Editing a nanobody against a Microbacterium DUF5655 domain-containing protein

Target sequence: MDQEPTVEQYLDGKSPEVVALYDRFIELAEGCGPFIYSVNKSAITIKGTRRGFAGVVPGDDHLRGYLDLTRAIGADPRIQRSAPYESRLFVNYFRVTSLDEMDDTFAQWLAEAYEVGRGAHLAGPKQR

Starting nanobody: EVQLVESGGGLVQAGGSLRLSCVASGIIIRYLELAWYRQPPGNERDWVATIRGRRTDYADSVKGRFTVSRDNAKNTLYLQMNSLEPEDTATYYCWDKFLDIWGQGTLVTVSS

The target was a DUF5655 domain-containing protein from an unclassified Microbacterium. Residues are numbered sequentially along each chain, without an antibody numbering scheme. All structures and binding changes described here are computational predictions, not experimental observations.

The site combined β-strands with neighbouring loops. In the starting complex, the binder's CDR3 lay against target N40, S42, T45, Y66, Y85, V91 and Y93, and formed salt bridges with target D68 and R81. CDR2 and framework residues met the target stretch from P84 to S87, while CDR1 reached target D2, R51 and Y85. Each candidate carried one edit to the binder and was compared with the template, meaning the best design up to that point.

1. The edit T50D changed a CDR2 threonine that packed against target Y85 and E86 and hydrogen-bonded to the Y85 backbone. Compared with the template, the candidate was predicted to be far worse. The model could not place it reliably on the target, perhaps because the new carboxylate repelled target E86. The template was kept.

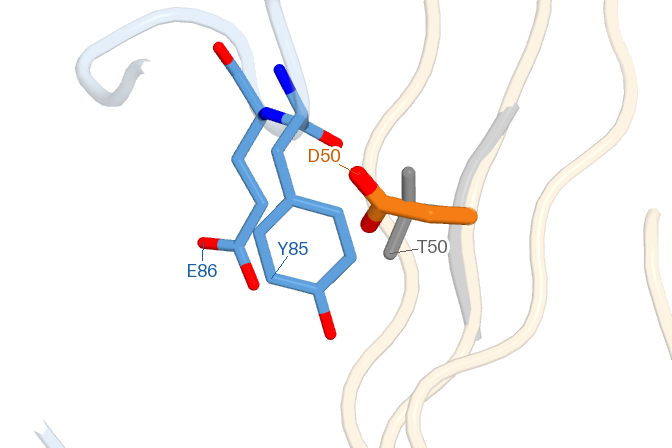
T50D laid onto the earlier design's pose near target Y85 and E86, with the old side chain gray, the new one orange and target residues blue. Here and below, any dashes link polar atoms that lie close in one sampled model; the text follows the consensus of the predictions, so the two can differ.

2. D57R replaced a CDR2 aspartate that hydrogen-bonded to target S87 and lay against the similarly charged target E86. Per the model, the edit probably enhanced recognition of the target, and the candidate became the template. The arginine packed on E86 without the bonds to S87. Binder T50 gained hydrogen bonds to target Y85 and E86, while binder W47 lost some contacts. Exchanging a repelling charge for a complementary one likely outweighed these losses.

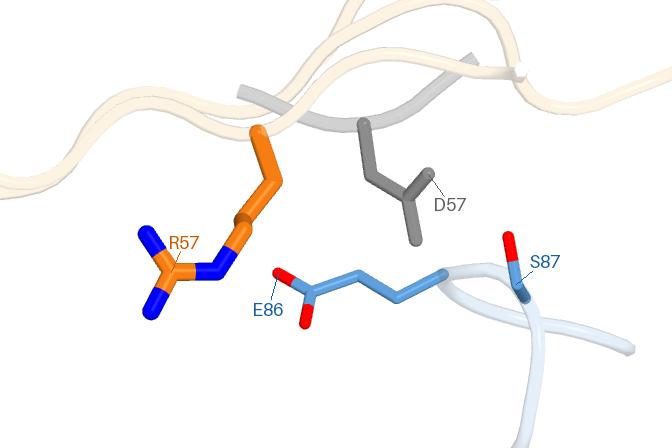
D57R with target E86 and S87.

3. L99F enlarged a CDR3 leucine that rested on target S42 and V57. This edit in the binder was predicted to weaken binding greatly and was dropped. The phenylalanine touched target S42 and R64 but no longer V57, and binder E33 lost its salt bridge to target R51. The rigid ring may have fitted poorly where leucine had sat, shifting the wider interface.

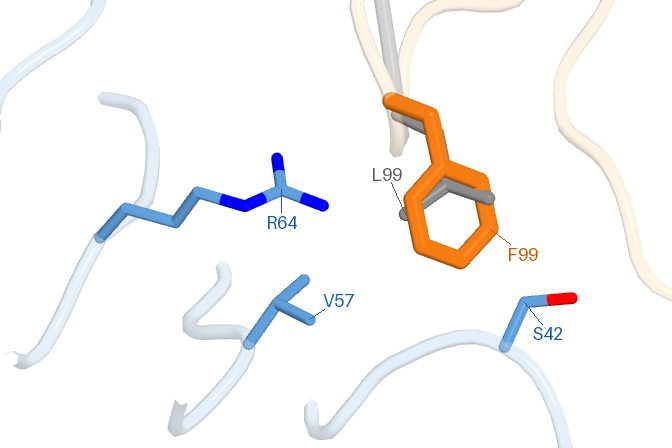
L99F with target S42, V57 and R64.

4. A35V altered a CDR1 alanine that only grazed target Y85. When it was introduced, the modelled complex was much weaker, so alanine stayed. Valine also made little contact with Y85, but binder W47 and T50 lost interactions with that tyrosine, and the bridge from binder E33 to target R51 disappeared. The added bulk may have displaced neighbouring side chains.

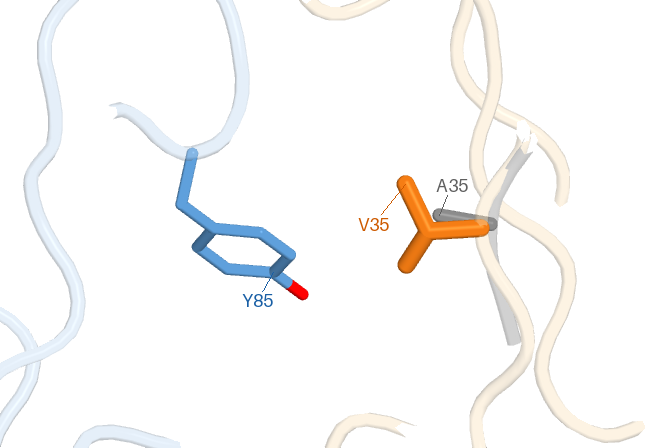
A35V with target Y85.

5. F98R put arginine in place of a CDR3 phenylalanine that packed on target N40, A43, T45 and Y66. The predicted interface after this edit was plausibly far less stable, and the template stood. No dependable binding pose emerged. A flexible, charged chain was presumably a poor substitute for a flat ring on this uncharged patch.

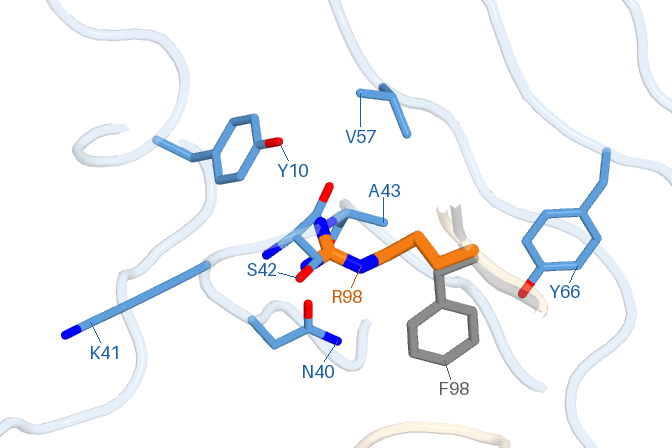
F98R laid onto the earlier design's pose, among target Y10, N40, K41, S42, A43, V57 and Y66.

6. F98L exchanged the same ring, with its contacts to target N40, A43, T45 and Y66, for an aliphatic group. The candidate was computed to be far worse than the template and was discarded. Leucine kept A43 and Y66 and reached target S42 and V57, but left N40 and T45. Hydrophobicity alone was apparently insufficient without the breadth of the ring.

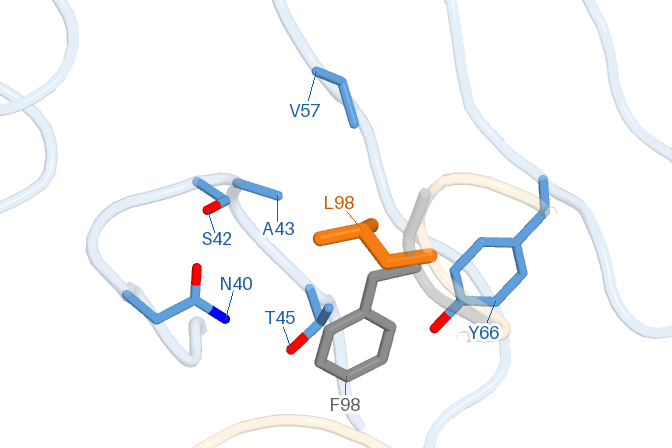
F98L with target N40, S42, A43, T45, V57 and Y66.

7. T50E returned to the CDR2 threonine, which now hydrogen-bonded to target Y85 and E86. According to the model, the edit probably impaired recognition severely, and threonine was retained. The position of the binder became uncertain. Both acids tried here thus behaved alike, suggesting that negative charge beside target E86 was unwelcome at either chain length.

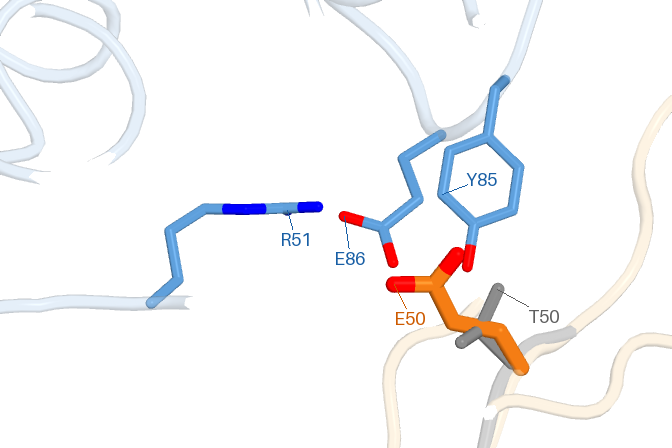
T50E laid onto the earlier design's pose, near target R51, Y85 and E86.

8. K97L changed a CDR3 lysine that formed a salt bridge with target D68 and packed on target Y66, Y85 and V91. The lysine also lay near target R51 and hydrogen-bonded through its backbone to target Y93. The edit was predicted to weaken binding sharply and was not kept. It gave no trustworthy pose. Leucine could mimic the lysine's hydrocarbon stem, but probably left D68 without a charged partner.

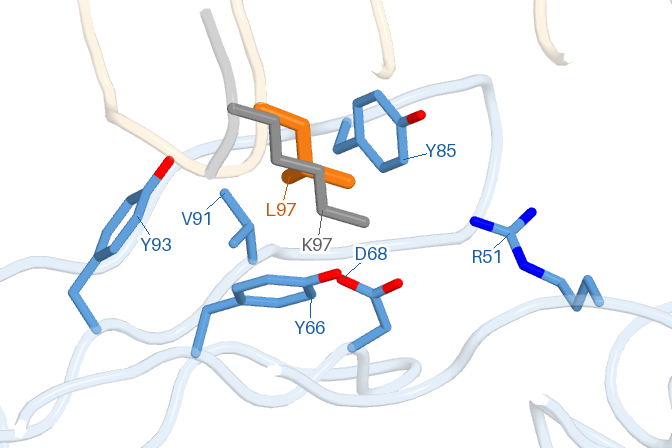
K97L with target R51, Y66, D68, Y85, V91 and Y93.

9. K97D reversed the charge of that lysine, which sat between target D68 and R51. With aspartate introduced, the complex was predicted to be much weaker, and the template was unchanged. Again the model found no convincing arrangement. Any attraction to R51 was probably outweighed by repulsion from D68 and the loss of the long stem.

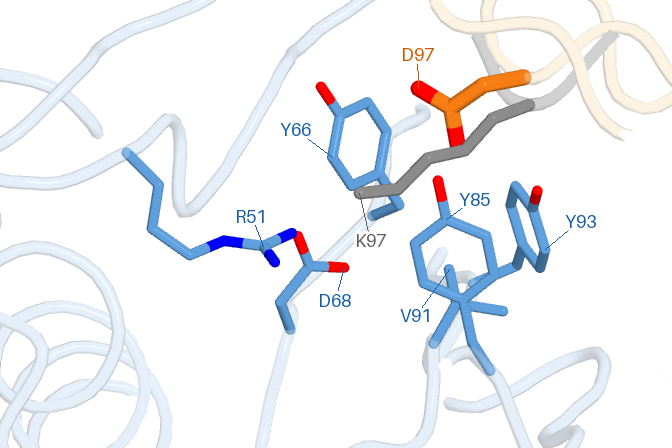
K97D laid onto the earlier design's pose, among target R51, Y66, D68, Y85, V91 and Y93.

10. K97F placed a ring where the lysine ran past target Y66, Y85 and V91 to reach D68. The modelled interface was plausibly much less stable afterwards, so lysine remained. This candidate also lacked a reliable pose. Taken together, the three replacements suggested that the pocket needed a slender side chain ending in a positive charge.

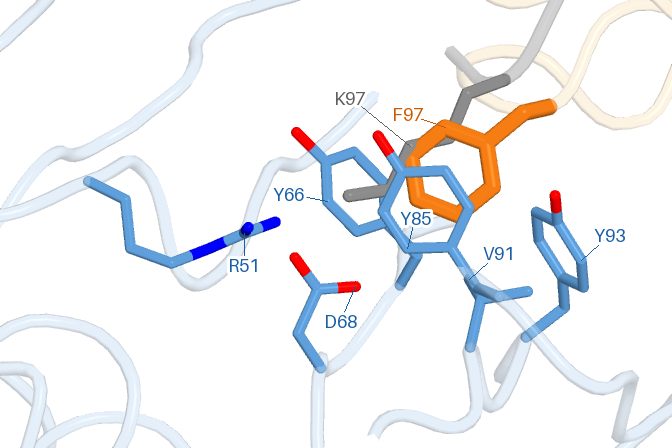
K97F with target R51, Y66, D68, Y85, V91 and Y93.

11. R52P replaced a CDR2 arginine that, in this template, hydrogen-bonded to target S38 and T45 near the positive target K47. Against the template, the prediction was far worse, and the edit was rejected. The binder could not be placed with confidence. Proline lacks those hydrogen-bond donors and also restricts the backbone, and either effect could have been responsible.

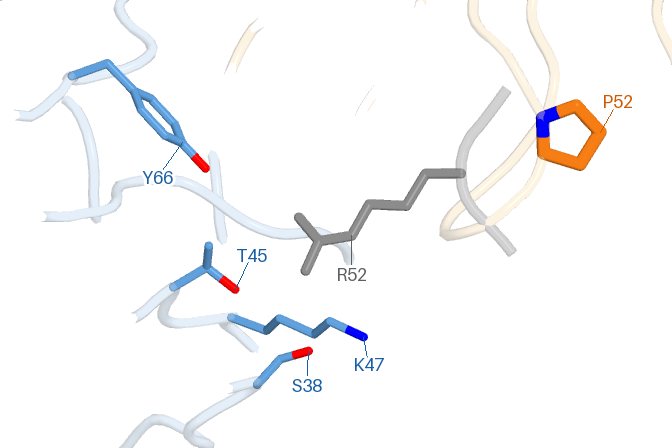
R52P laid onto the earlier design's pose, near target S38, T45, K47 and Y66.

12. Y31N shortened a CDR1 tyrosine that leaned on target E4. Per the model, this probably improved recognition of the target, and the candidate became the template, carrying D57R with it. Asparagine still packed against E4 and added a hydrogen bond to it. A compact amide donor likely suited the carboxylate better than an aromatic ring had.

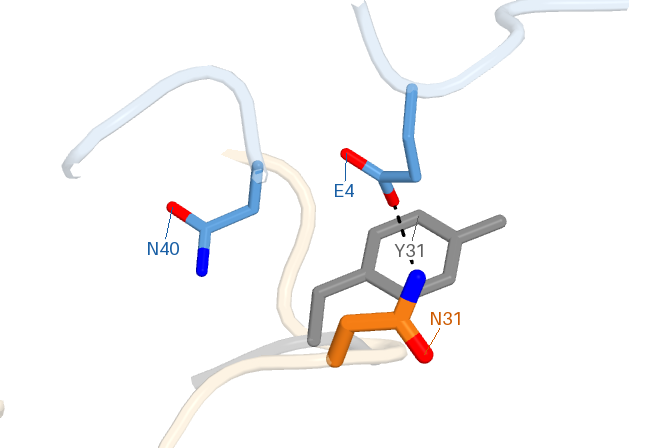
Y31N with target E4 and N40.

13. F98D substituted aspartate for the CDR3 ring, now in contact with target N40, S42, A43, T45 and Y66. This edit was predicted to weaken binding drastically and was set aside. No credible pose was obtained. Like arginine and leucine, aspartate probably could not cover the patch as phenylalanine did, and burying its charge would have added a cost.

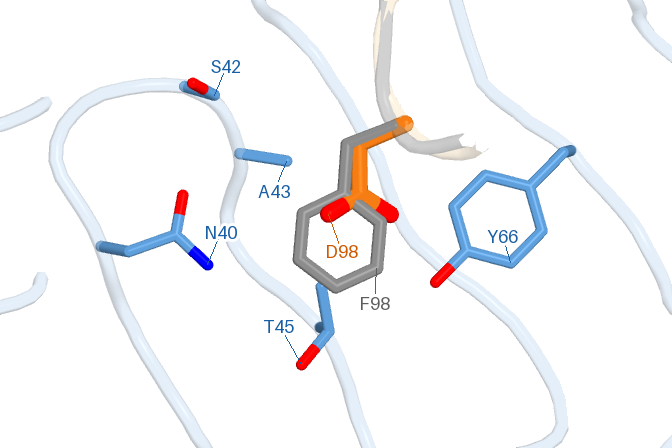
F98D laid onto the earlier design's pose, among target N40, S42, A43, T45 and Y66.

14. R57T shortened the CDR2 arginine that packed on target E86. When threonine was introduced, the computed complex was far weaker, and arginine was kept. Threonine scarcely reached E86. Binder T50 lost its hydrogen bonds to target Y85 and E86, and binder R52 its bond to target S38. Merely avoiding an acid here seemed insufficient, with arginine's length or charge probably contributing as well.

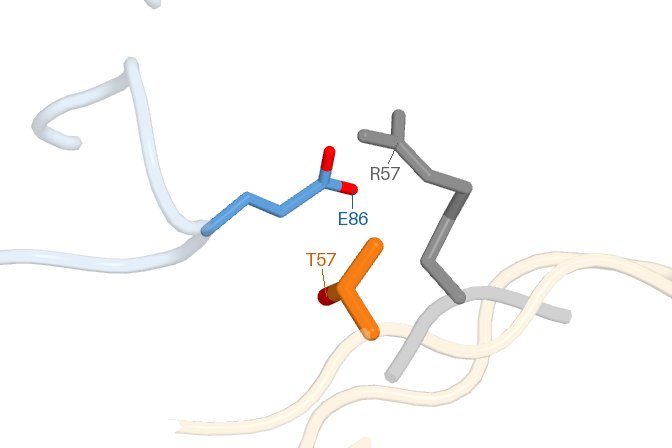
R57T with target E86.

15. D100I changed a CDR3 aspartate that formed a salt bridge with target R81 and packed on target Y93. The interface after the edit was plausibly far less stable in the model, so the template stood. Isoleucine preserved the Y93 contact but could not pair with R81, the likeliest cause of the decline. Binder T50 and W95 also lost contacts.

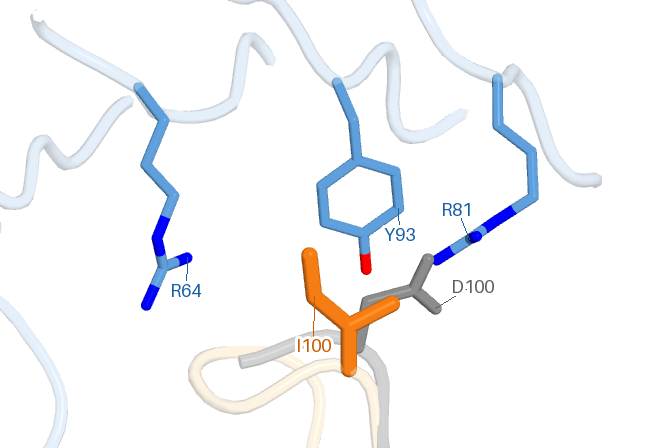
D100I with target R64, R81 and Y93.

16. L32A trimmed a CDR1 leucine that only brushed target N40 and S42. The candidate was predicted to be better than the template and replaced it, retaining D57R and Y31N. Alanine itself hardly touched N40, but binder I28 now packed on target K41. The benefit was probably indirect, with the smaller residue letting CDR1 settle against the target.

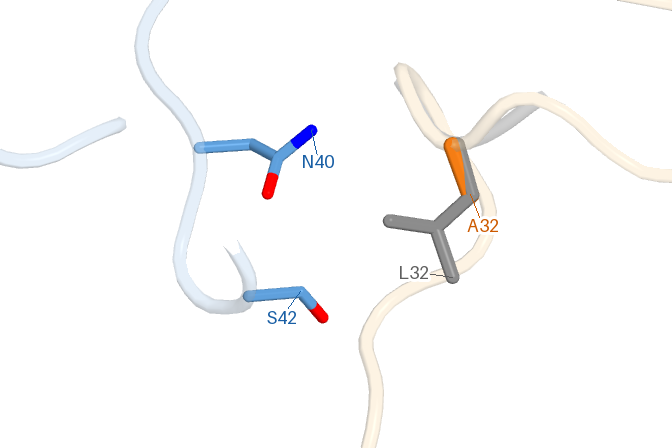
L32A with target N40 and S42.

17. L99F was applied to this newer template, where the CDR3 leucine still rested on target S42 and V57. The model indicated that it probably impaired recognition, and leucine was retained. Phenylalanine packed on S42 alone. The predicted penalty was smaller than before, but the V57 contact vanished both times, suggesting that leucine's shape suited this spot better.

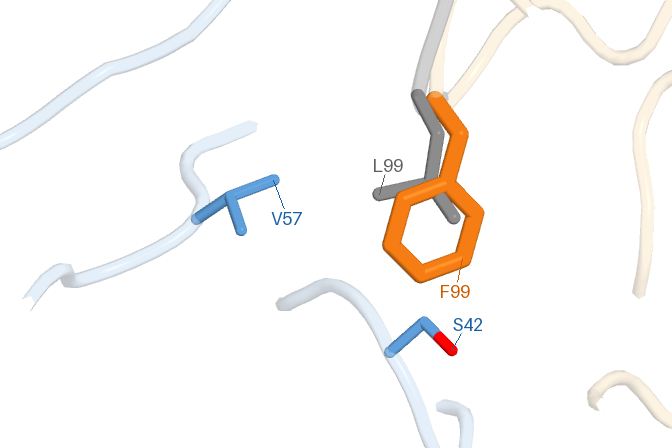
L99F with target S42 and V57.

18. N31L replaced the CDR1 asparagine, which hydrogen-bonded to target E4 and, through its backbone, to target N40. The edit was predicted to weaken binding and was not carried forward. Leucine packed on both residues but made neither hydrogen bond. As it is close to asparagine in size, polar bonding rather than compactness alone likely explained asparagine's advantage over both leucine and tyrosine.

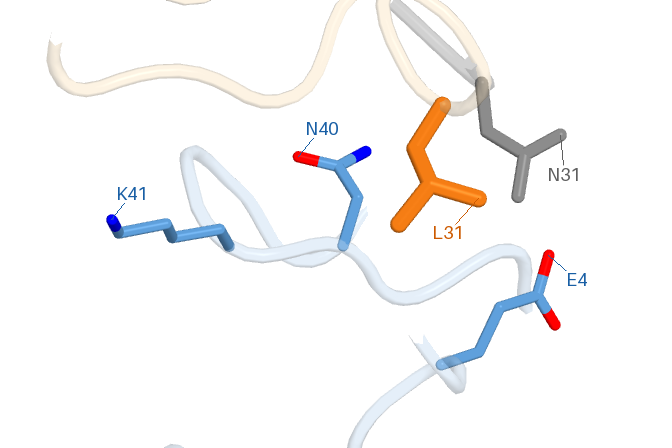
N31L with target E4, N40 and K41.

19. A32V enlarged the CDR1 alanine that lay just within reach of target N40. With this edit, the predicted complex was weaker, and alanine stayed. Valine made only a glancing contact with target S42, so direct contacts did not explain the result. Alanine's advantage over both valine and leucine was consistent with limited room in the loop.

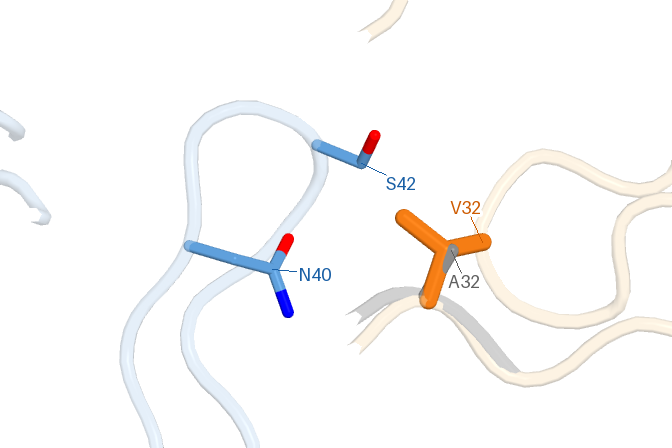
A32V with target N40 and S42.

The best design overall was candidate 16, which combined D57R, Y31N and L32A. It was predicted to bind far better than the starting nanobody, with a confidently modelled interface.

Final nanobody: EVQLVESGGGLVQAGGSLRLSCVASGIIIRNAELAWYRQPPGNERDWVATIRGRRTRYADSVKGRFTVSRDNAKNTLYLQMNSLEPEDTATYYCWDKFLDIWGQGTLVTVSS

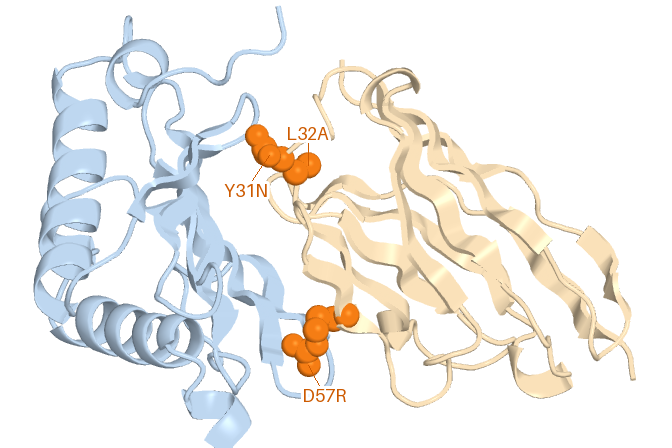
The whole final complex, with the target pale blue, the binder pale orange and the side chains that differ from the start shown as orange spheres.

The predictions favored an interface anchored by CDR3. Binder position 97 needed lysine, reaching past target Y66, Y85 and V91 to D68, and position 98 needed the phenylalanine ring across target N40, S42, A43, T45 and Y66. Leucine was preferred at 99, against target V57, and aspartate at 100, opposite target R81. Binder W95 and E33 also contacted target Y85, but their importance was not tested.

In CDR2, the model favored threonine at 50 for hydrogen bonds to target Y85 and E86, and arginine at 52 for those to target S38 and T45. It also favored arginine at 57, which formed a salt bridge with target E86 in the final complex. In CDR1, it preferred asparagine at 31, donating a hydrogen bond to target E4, and small alanines at 32 and 35.

The features predicted to be worth avoiding were acids at binder positions 50 and 57, proline at 52, and added bulk at 32, 35 or 99. Giving up the ring at 98, or trading the charged and polar groups at 31, 97 or 100 for hydrophobic ones, was likewise disfavored.